Biochemist: Which surface of the target does this antibody cover?

Structural biologist: It lies across strands, adjoining loops and neighbouring helices of a bacterial FeoA-like domain, from the family associated with ferrous iron transport. Every structure and binding outcome here is a computational estimate, with nothing measured.

Biochemist: The target sequence is: MKEHRSIRQMAVGEKACIARISAEGELGRRIRDMGLVPGAEVEIVGRAPLNDPVALRLKGFTLSLRNNEADYLFVAKRNGDQA

The starting Fv, numbered sequentially along each chain, is: VH: EVQLVQSGGGLVKPGGSLRLSCAASGINFDDSDMSWVRQAPGKGLEWVSVIKSEGKTGYADSVKGRFTISRDNSKNTLYLQMNSLRAEDTAVYYCARLYHDFALGSYFDYWGQGTLVTVSS VL: DIQMTQSPSSLSASVGDRVTITCRASQSIGNFLNWYQQKPGKAPKLLIYAANRLQSGVPSRFSGSGSETEFTLTISSLHPDDFATYYCQQGLFTSPITFGQGTKVEIK

Computed backbone of the complex, before any changes:
Amino acid sequence: MKEHRSIRQMAVGEKACIARISAEGELGRRIRDMGLVPGAEVEIVGRAPLNDPVALRLKGFTLSLRNNEADYLFVAKRNGDQA
Amino acid sequence: EVQLVQSGGGLVKPGGSLRLSCAASGINFDDSDMSWVRQAPGKGLEWVSVIKSEGKTGYADSVKGRFTISRDNSKNTLYLQMNSLRAEDTAVYYCARLYHDFALGSYFDYWGQGTLVTVSS
Amino acid sequence: DIQMTQSPSSLSASVGDRVTITCRASQSIGNFLNWYQQKPGKAPKLLIYAANRLQSGVPSRFSGSGSETEFTLTISSLHPDDFATYYCQQGLFTSPITFGQGTKVEIK
């Protein structure tokens, strides 16, 4: 299994693919319904000055994640980065 | 019914201090982010400060080092301590609840009635 | 910091007119744009959040549109109760939170 990083560890401008989502229940359903699913490509497009919330770009829209929401999202490097 | 009831305004000389209070009811105050927004006479809205439910704070550059936002969750009350007041701090001060959702962003859904602070010689 | 610019600063209109107010962000804010109404002597009141979502209790003659950097508030048919000042506000970042300078809608 490849090592997975938290969304919170991504730099502004960094792109990655969602590898794992650990959220359950209603929060997990809402996260997946917005298109945050394994394989989705995401980009960090900005962070508030105190690192919360973070602006995350998906294809066609932007989400605003607080740290306690971002803690459920894990990414893998894009294809070929560590291969 | 949600109510944000403000108190503590008044007239103060330049260099003076004043503490504003905002008592909340009808919301889960412990889980709410809270903010102060002010409006100088005849002017627009200006954000002043925010305190997150976990206690993190943020300030507008114009008030950093002079104003302190705080909360007492046991009393469901938000405070703004204003020190070293200047004429340009004259405004109506509103407390407001800042709601956040990852798909909807942040917005002010409940507002207090406003408290006038006048800083004048 | 994200600068919010409203246009126009004021306008005069008659009951029944269609009114459009615009708000431009200095950088993309996704759909995180809010609109508030304020009457003299009163606190602001949330009208629209997330660009196009109507707050509970707000009449359906109010609508919002736009994304990224350009947003509009439309009142389809102006009522006497709608003469007020309107503010946009970016909801992407919370330190600082930024408002537009306001648009005053006055009776013609």

The first mutant combines heavy K52N and heavy D101Y. What do the original residues touch?

Structural biologist: Heavy K52 forms a salt bridge and a backbone hydrogen bond with target D52, and heavy D101 pairs with target R30. The modelled interaction gets weaker. The antibody shifts, with the asparagine against target L50 and the tyrosine grazing S64. Losing both charge pairs probably costs anchorage, so the start remains the incumbent, our best design so far.

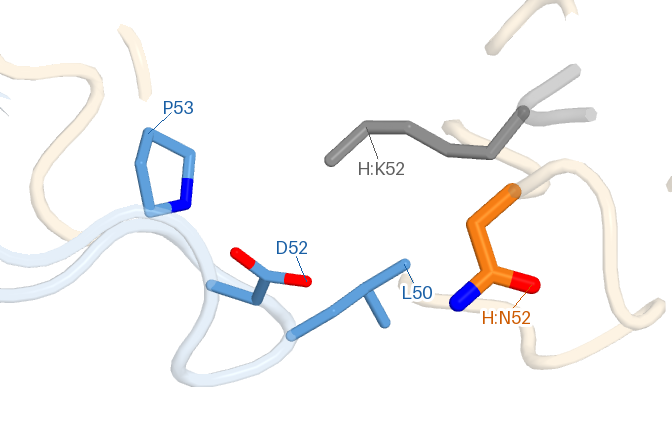
Heavy K52N near target L50, D52 and P53, with the old side chain gray, the new one orange and target residues blue. These views use one predicted model apiece and draw its polar contacts as dashes; the discussion ignores those that don't recur across predictions.

Biochemist: What about light F93I?

Structural biologist: The phenylalanine lies along target G46, R47 and A48. The modelled interaction is essentially unchanged. Isoleucine keeps G46, while light T94 picks up target P53, perhaps compensating. The incumbent stays.

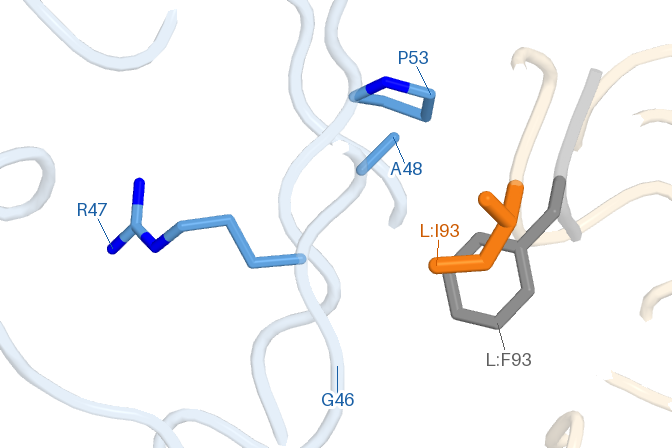
Light F93I beside target G46, R47, A48 and P53.

Biochemist: And heavy D101T with light S28L?

Structural biologist: Heavy D101 has its salt bridge to target R30, while light S28 only brushes target R57. The modelled interaction becomes much weaker, and the antibody cannot be placed reliably. Removing the charge opposite R30 is a plausible cause, but the leucine may contribute.

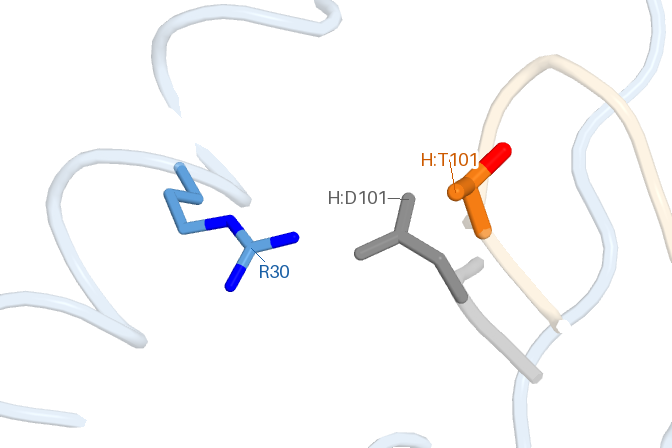
Heavy D101T with target R30.

Biochemist: Suppose we pair light F32L with light F93N.

Structural biologist: Light F32 rests on target T62, L63 and S64, and light F93 covers G46 through A48. This weakens the modelled interaction. There is no trustworthy arrangement to inspect, though giving up both rings plausibly leaves too little nonpolar surface against the strands.

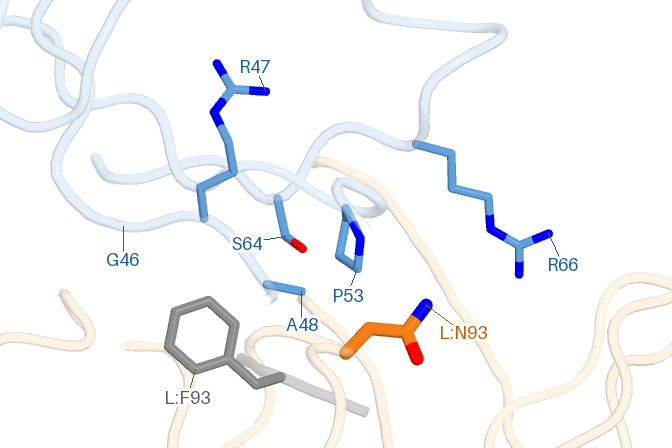
Light F93N with target G46, R47, A48, P53, S64 and R66.

Biochemist: How do heavy F102M and light N31Q fare together?

Structural biologist: Heavy F102 nestles among target R30, I31, M34, L63, L65 and E69, and hydrogen-bonds to S64 backbone to backbone. Light N31 hardly reaches target T62. The modelled interaction gets stronger, and both swaps enter the incumbent.

Methionine keeps the backbone bond and most of the pocket, giving up I31 and L63. Glutamine hydrogen-bonds to the T62 backbone, and heavy H100 adds a bond to target S64. A flexible pocket residue and a longer polar reach could each help, but their effects cannot be separated.

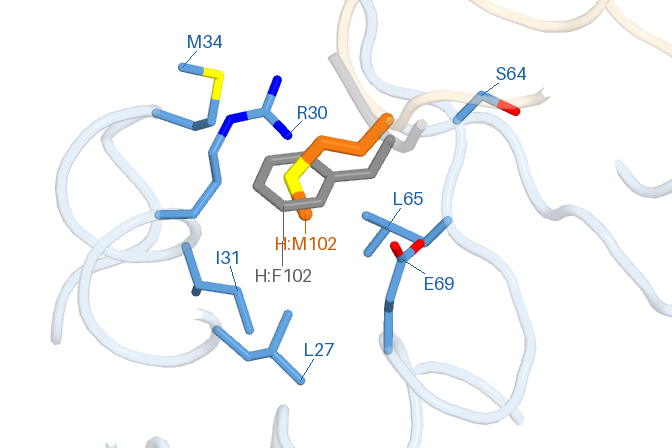
Heavy F102M among target L27, R30, I31, M34, S64, L65 and E69.

Biochemist: What happens with light F32Y and light F93M?

Structural biologist: These replace the rings on target T62 through S64 and G46 through A48, respectively. The modelled interaction is far weaker. Both new residues keep those contacts, and tyrosine adds hydrogen bonds to the target backbone at T62 and S64. However, heavy M102 loses its backbone bond to S64, so the hydroxyl may disturb how the heavy loop meets that strand.

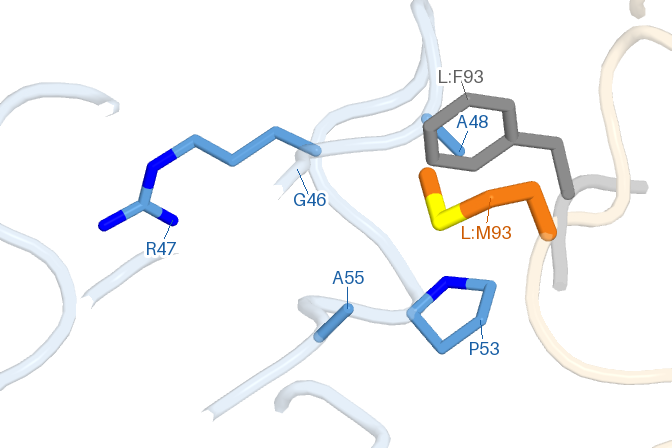
Light F93M with target G46, R47, A48, P53 and A55.

Biochemist: Does light F93I behave differently in the current incumbent?

Structural biologist: The ring again starts on target G46 through A48, and the modelled interaction holds about level. Isoleucine only skims R47 and A48, while heavy K52 gains target L50 and light S95 gains P49. The position seems to tolerate a smaller hydrophobic residue, but phenylalanine stays.

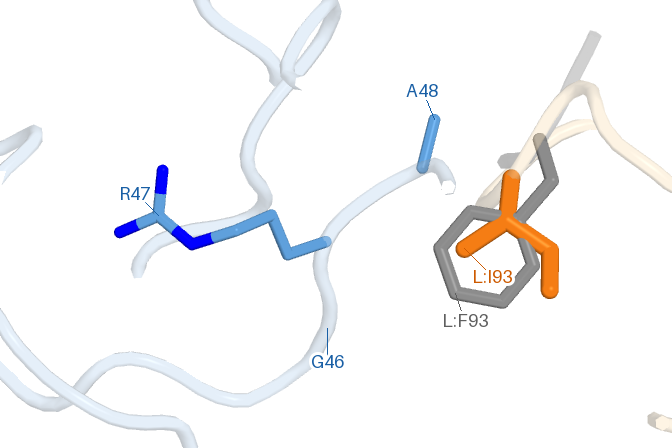
Light F93I alongside target G46, R47 and A48.

Biochemist: And its neighbour, with light L92F?

Structural biologist: The leucine sits against target A55. With this swap the modelled interaction strengthens, giving a new incumbent. Phenylalanine touches the same alanine, so the contacts alone don't explain the gain. A broad ring may simply cover that small side chain better.

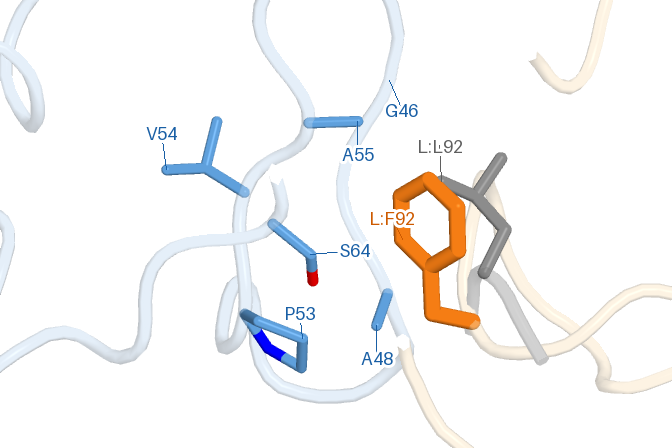
Light L92F with target G46, A48, P53, V54, A55 and S64.

Biochemist: What does light S95D do?

Structural biologist: The serine leans on target P49. There is no real change in the modelled interaction. Aspartate contacts L50 instead, and heavy E54 forms a salt bridge with target R66, apparently to no net benefit. The swap is not kept.

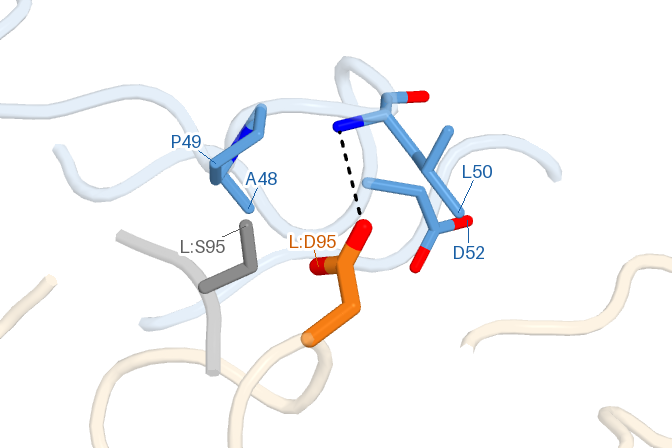
Light S95D near target A48, P49, L50 and D52, with the old binder laid onto the new pose.

Biochemist: And light F93I together with light S95D?

Structural biologist: In this incumbent, light F93 just grazes target R47 and A48, and light S95 meets P49. The modelled interaction stays much the same. Isoleucine settles on A48, aspartate spans P49 and L50, and light T94 reaches P53. These look like equivalent ways of covering the loop, and the incumbent stands.

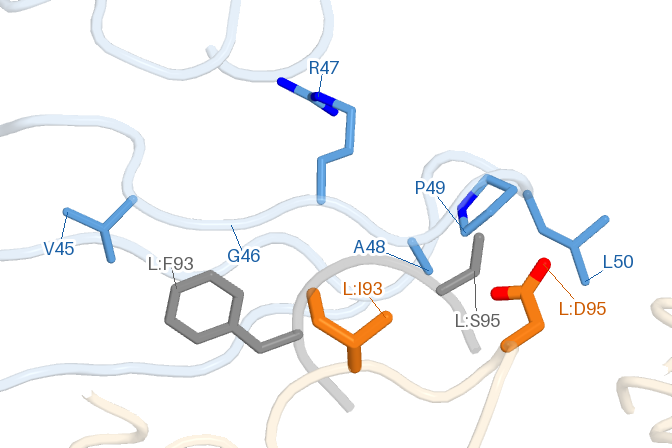
Light F93I and S95D with target V45, G46, R47, A48, P49 and L50.

Biochemist: How about light F32L with light T94I?

Structural biologist: Light F32 covers target T62 through S64, and light T94 shares a backbone hydrogen bond with target R47. The result is a weaker modelled interaction. Leucine scarcely reaches T62 and S64, and isoleucine trades the R47 bond for contact with P53. Thinner coverage of the strand would fit both mutants containing F32L, though neither isolates it.

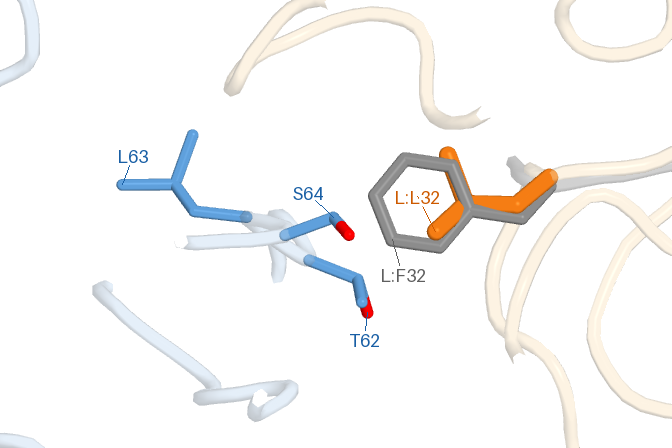
Light F32L opposite target T62, L63 and S64.

Biochemist: Take heavy H100R with light T94F.

Structural biologist: Heavy H100 fits against target P53, S64 and R66, hydrogen-bonding to S64, while light T94 bonds to the R47 backbone. The modelled interaction weakens sharply. Arginine gains a salt bridge to target E69, but keeps only the backbone bond at S64 and brings positive charge close to R66. Phenylalanine exchanges R47 for P53. Repulsion and extra bulk are both suspects.

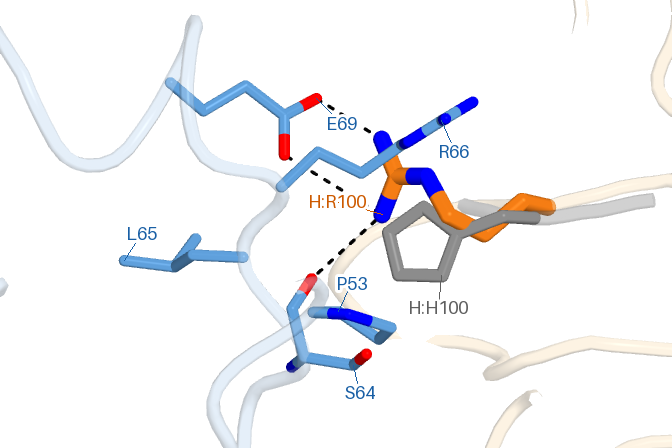
Heavy H100R with target P53, S64, L65, R66 and E69.

Biochemist: What about light T94P with light S95D?

Structural biologist: Again, the threonine bonds to the target R47 backbone and the serine touches P49. Here the modelled interaction gets stronger, and both swaps join the incumbent. Proline lies against target P53, while aspartate contacts P49 and L50 and hydrogen-bonds to the L50 backbone. Heavy E54 pairs with target R66.

That salt bridge and the P53 contact also appear with isoleucine or phenylalanine at light 94, so they cannot be the whole explanation. Since S95D alone is neutral, proline may shape the loop so that aspartate sits better.

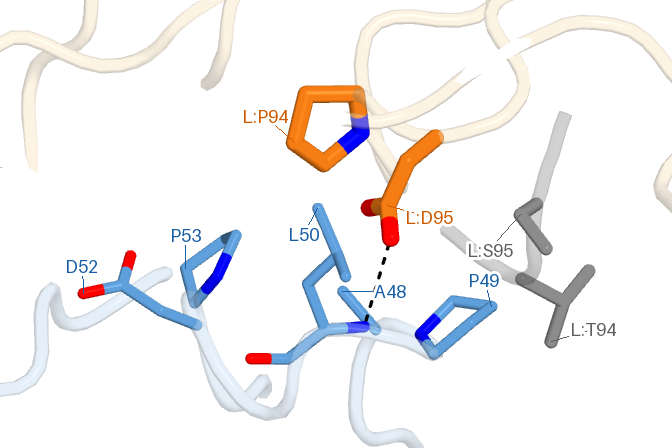
Light T94P and S95D with target A48, P49, L50, D52 and P53, the old binder laid onto the new pose.

Biochemist: How does the pocket respond to heavy M102W?

Structural biologist: Methionine contacts target R30, M34, L65 and E69. The modelled interaction becomes far weaker. Tryptophan adds L27, I31 and a hydrogen bond to E69, but light F92 loses target V45 and light D95 loses P49. The large ring probably fits at the expense of the light chain's seating.

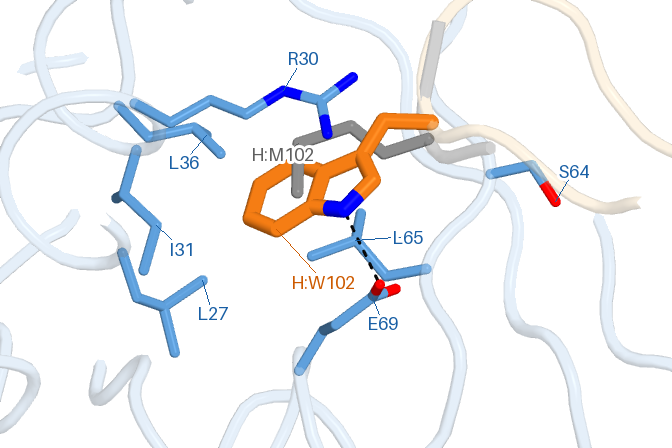
Heavy M102W among target L27, R30, I31, L36, S64, L65 and E69.

Biochemist: And heavy D33A with light G30N?

Structural biologist: Heavy D33 forms a salt bridge with target R66, and light G30 lightly touches target T62. The pair makes the modelled interaction weaker. Asparagine hydrogen-bonds to target R57 and T62, but alanine has no lasting contact, heavy E54 also lets go of R66, and light F92 leaves V45. Stripping R66 of its acidic partners may outweigh the new bonds.

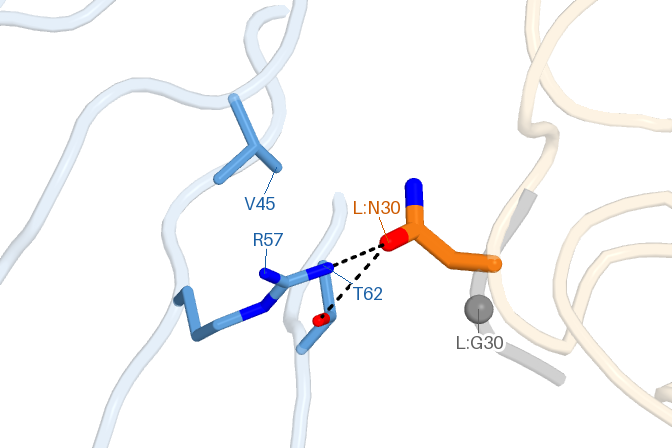
Light G30N with target V45, R57 and T62.

Biochemist: What comes of heavy T57S and heavy H100L?

Structural biologist: Heavy T57 skims target L50, while heavy H100 hydrogen-bonds to S64 and rests against R66. Once more the modelled interaction gets weaker. Serine still skims L50, and leucine contacts P53 and R66 but cannot supply histidine's hydrogen bonds. Those bonds seem the likelier loss, since the arginine mutant also gives up part of the hold on S64.

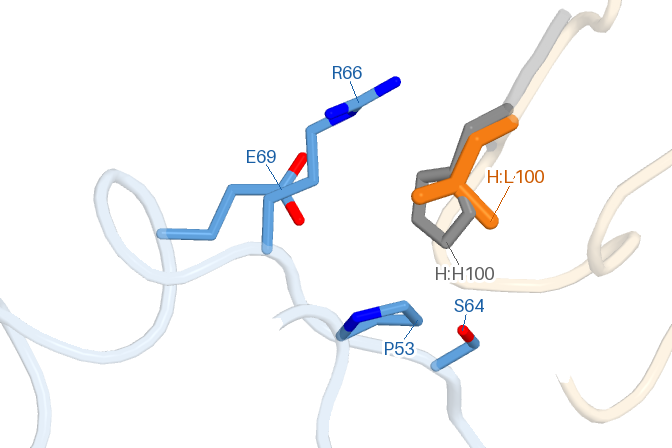
Heavy H100L with target P53, S64, R66 and E69.

Biochemist: Which design comes out best overall?

Structural biologist: The one carrying heavy F102M and light N31Q, L92F, T94P and S95D. Its modelled interaction is much stronger than the start's, although the predicted interface is only moderately certain.

Its sequence is: VH: EVQLVQSGGGLVKPGGSLRLSCAASGINFDDSDMSWVRQAPGKGLEWVSVIKSEGKTGYADSVKGRFTISRDNSKNTLYLQMNSLRAEDTAVYYCARLYHDMALGSYFDYWGQGTLVTVSS VL: DIQMTQSPSSLSASVGDRVTITCRASQSIGQFLNWYQQKPGKAPKLLIYAANRLQSGVPSRFSGSGSETEFTLTISSLHPDDFATYYCQQGFFPDPITFGQGTKVEIK

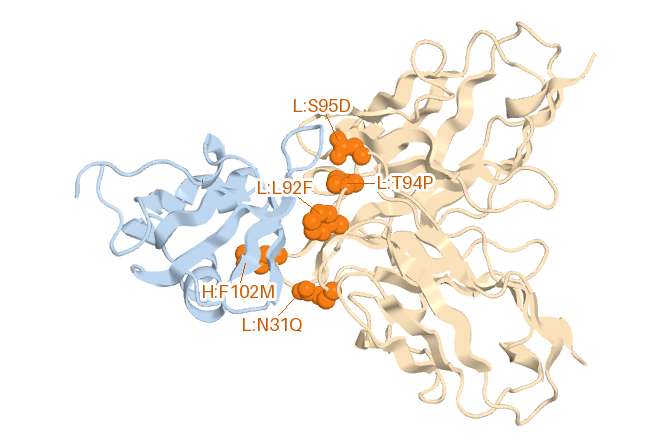
The final complex, with the target pale blue, the binder pale orange and side chains that differ from the start as orange spheres.

Biochemist: So what does this target want from a binder?

Structural biologist: The predictions favor a close fit along the target strand from T62 to L65. That means glutamine at light 31 reaching the backbone, phenylalanine at light 32 covering the strand, and histidine at heavy 100 bonding to S64. Heavy 102 suits a flexible hydrophobic residue such as methionine, with its backbone also bonded to S64.

Around this, they favor complementary charges: heavy D101 for target R30, heavy D33 and E54 for R66, and heavy K52 for D52. Light E68 pairs with R57 but is never varied. Over target V45 to A55, they favor phenylalanine at light 92, phenylalanine or isoleucine at 93, and proline with aspartate at 94 and 95.

They argue against tryptophan in the pocket, leucine or tyrosine at light 32, arginine or leucine at heavy 100, and removing salt bridges, though only the tryptophan is assessed alone. Extra contacts in one place are a poor guide when they come with losses elsewhere.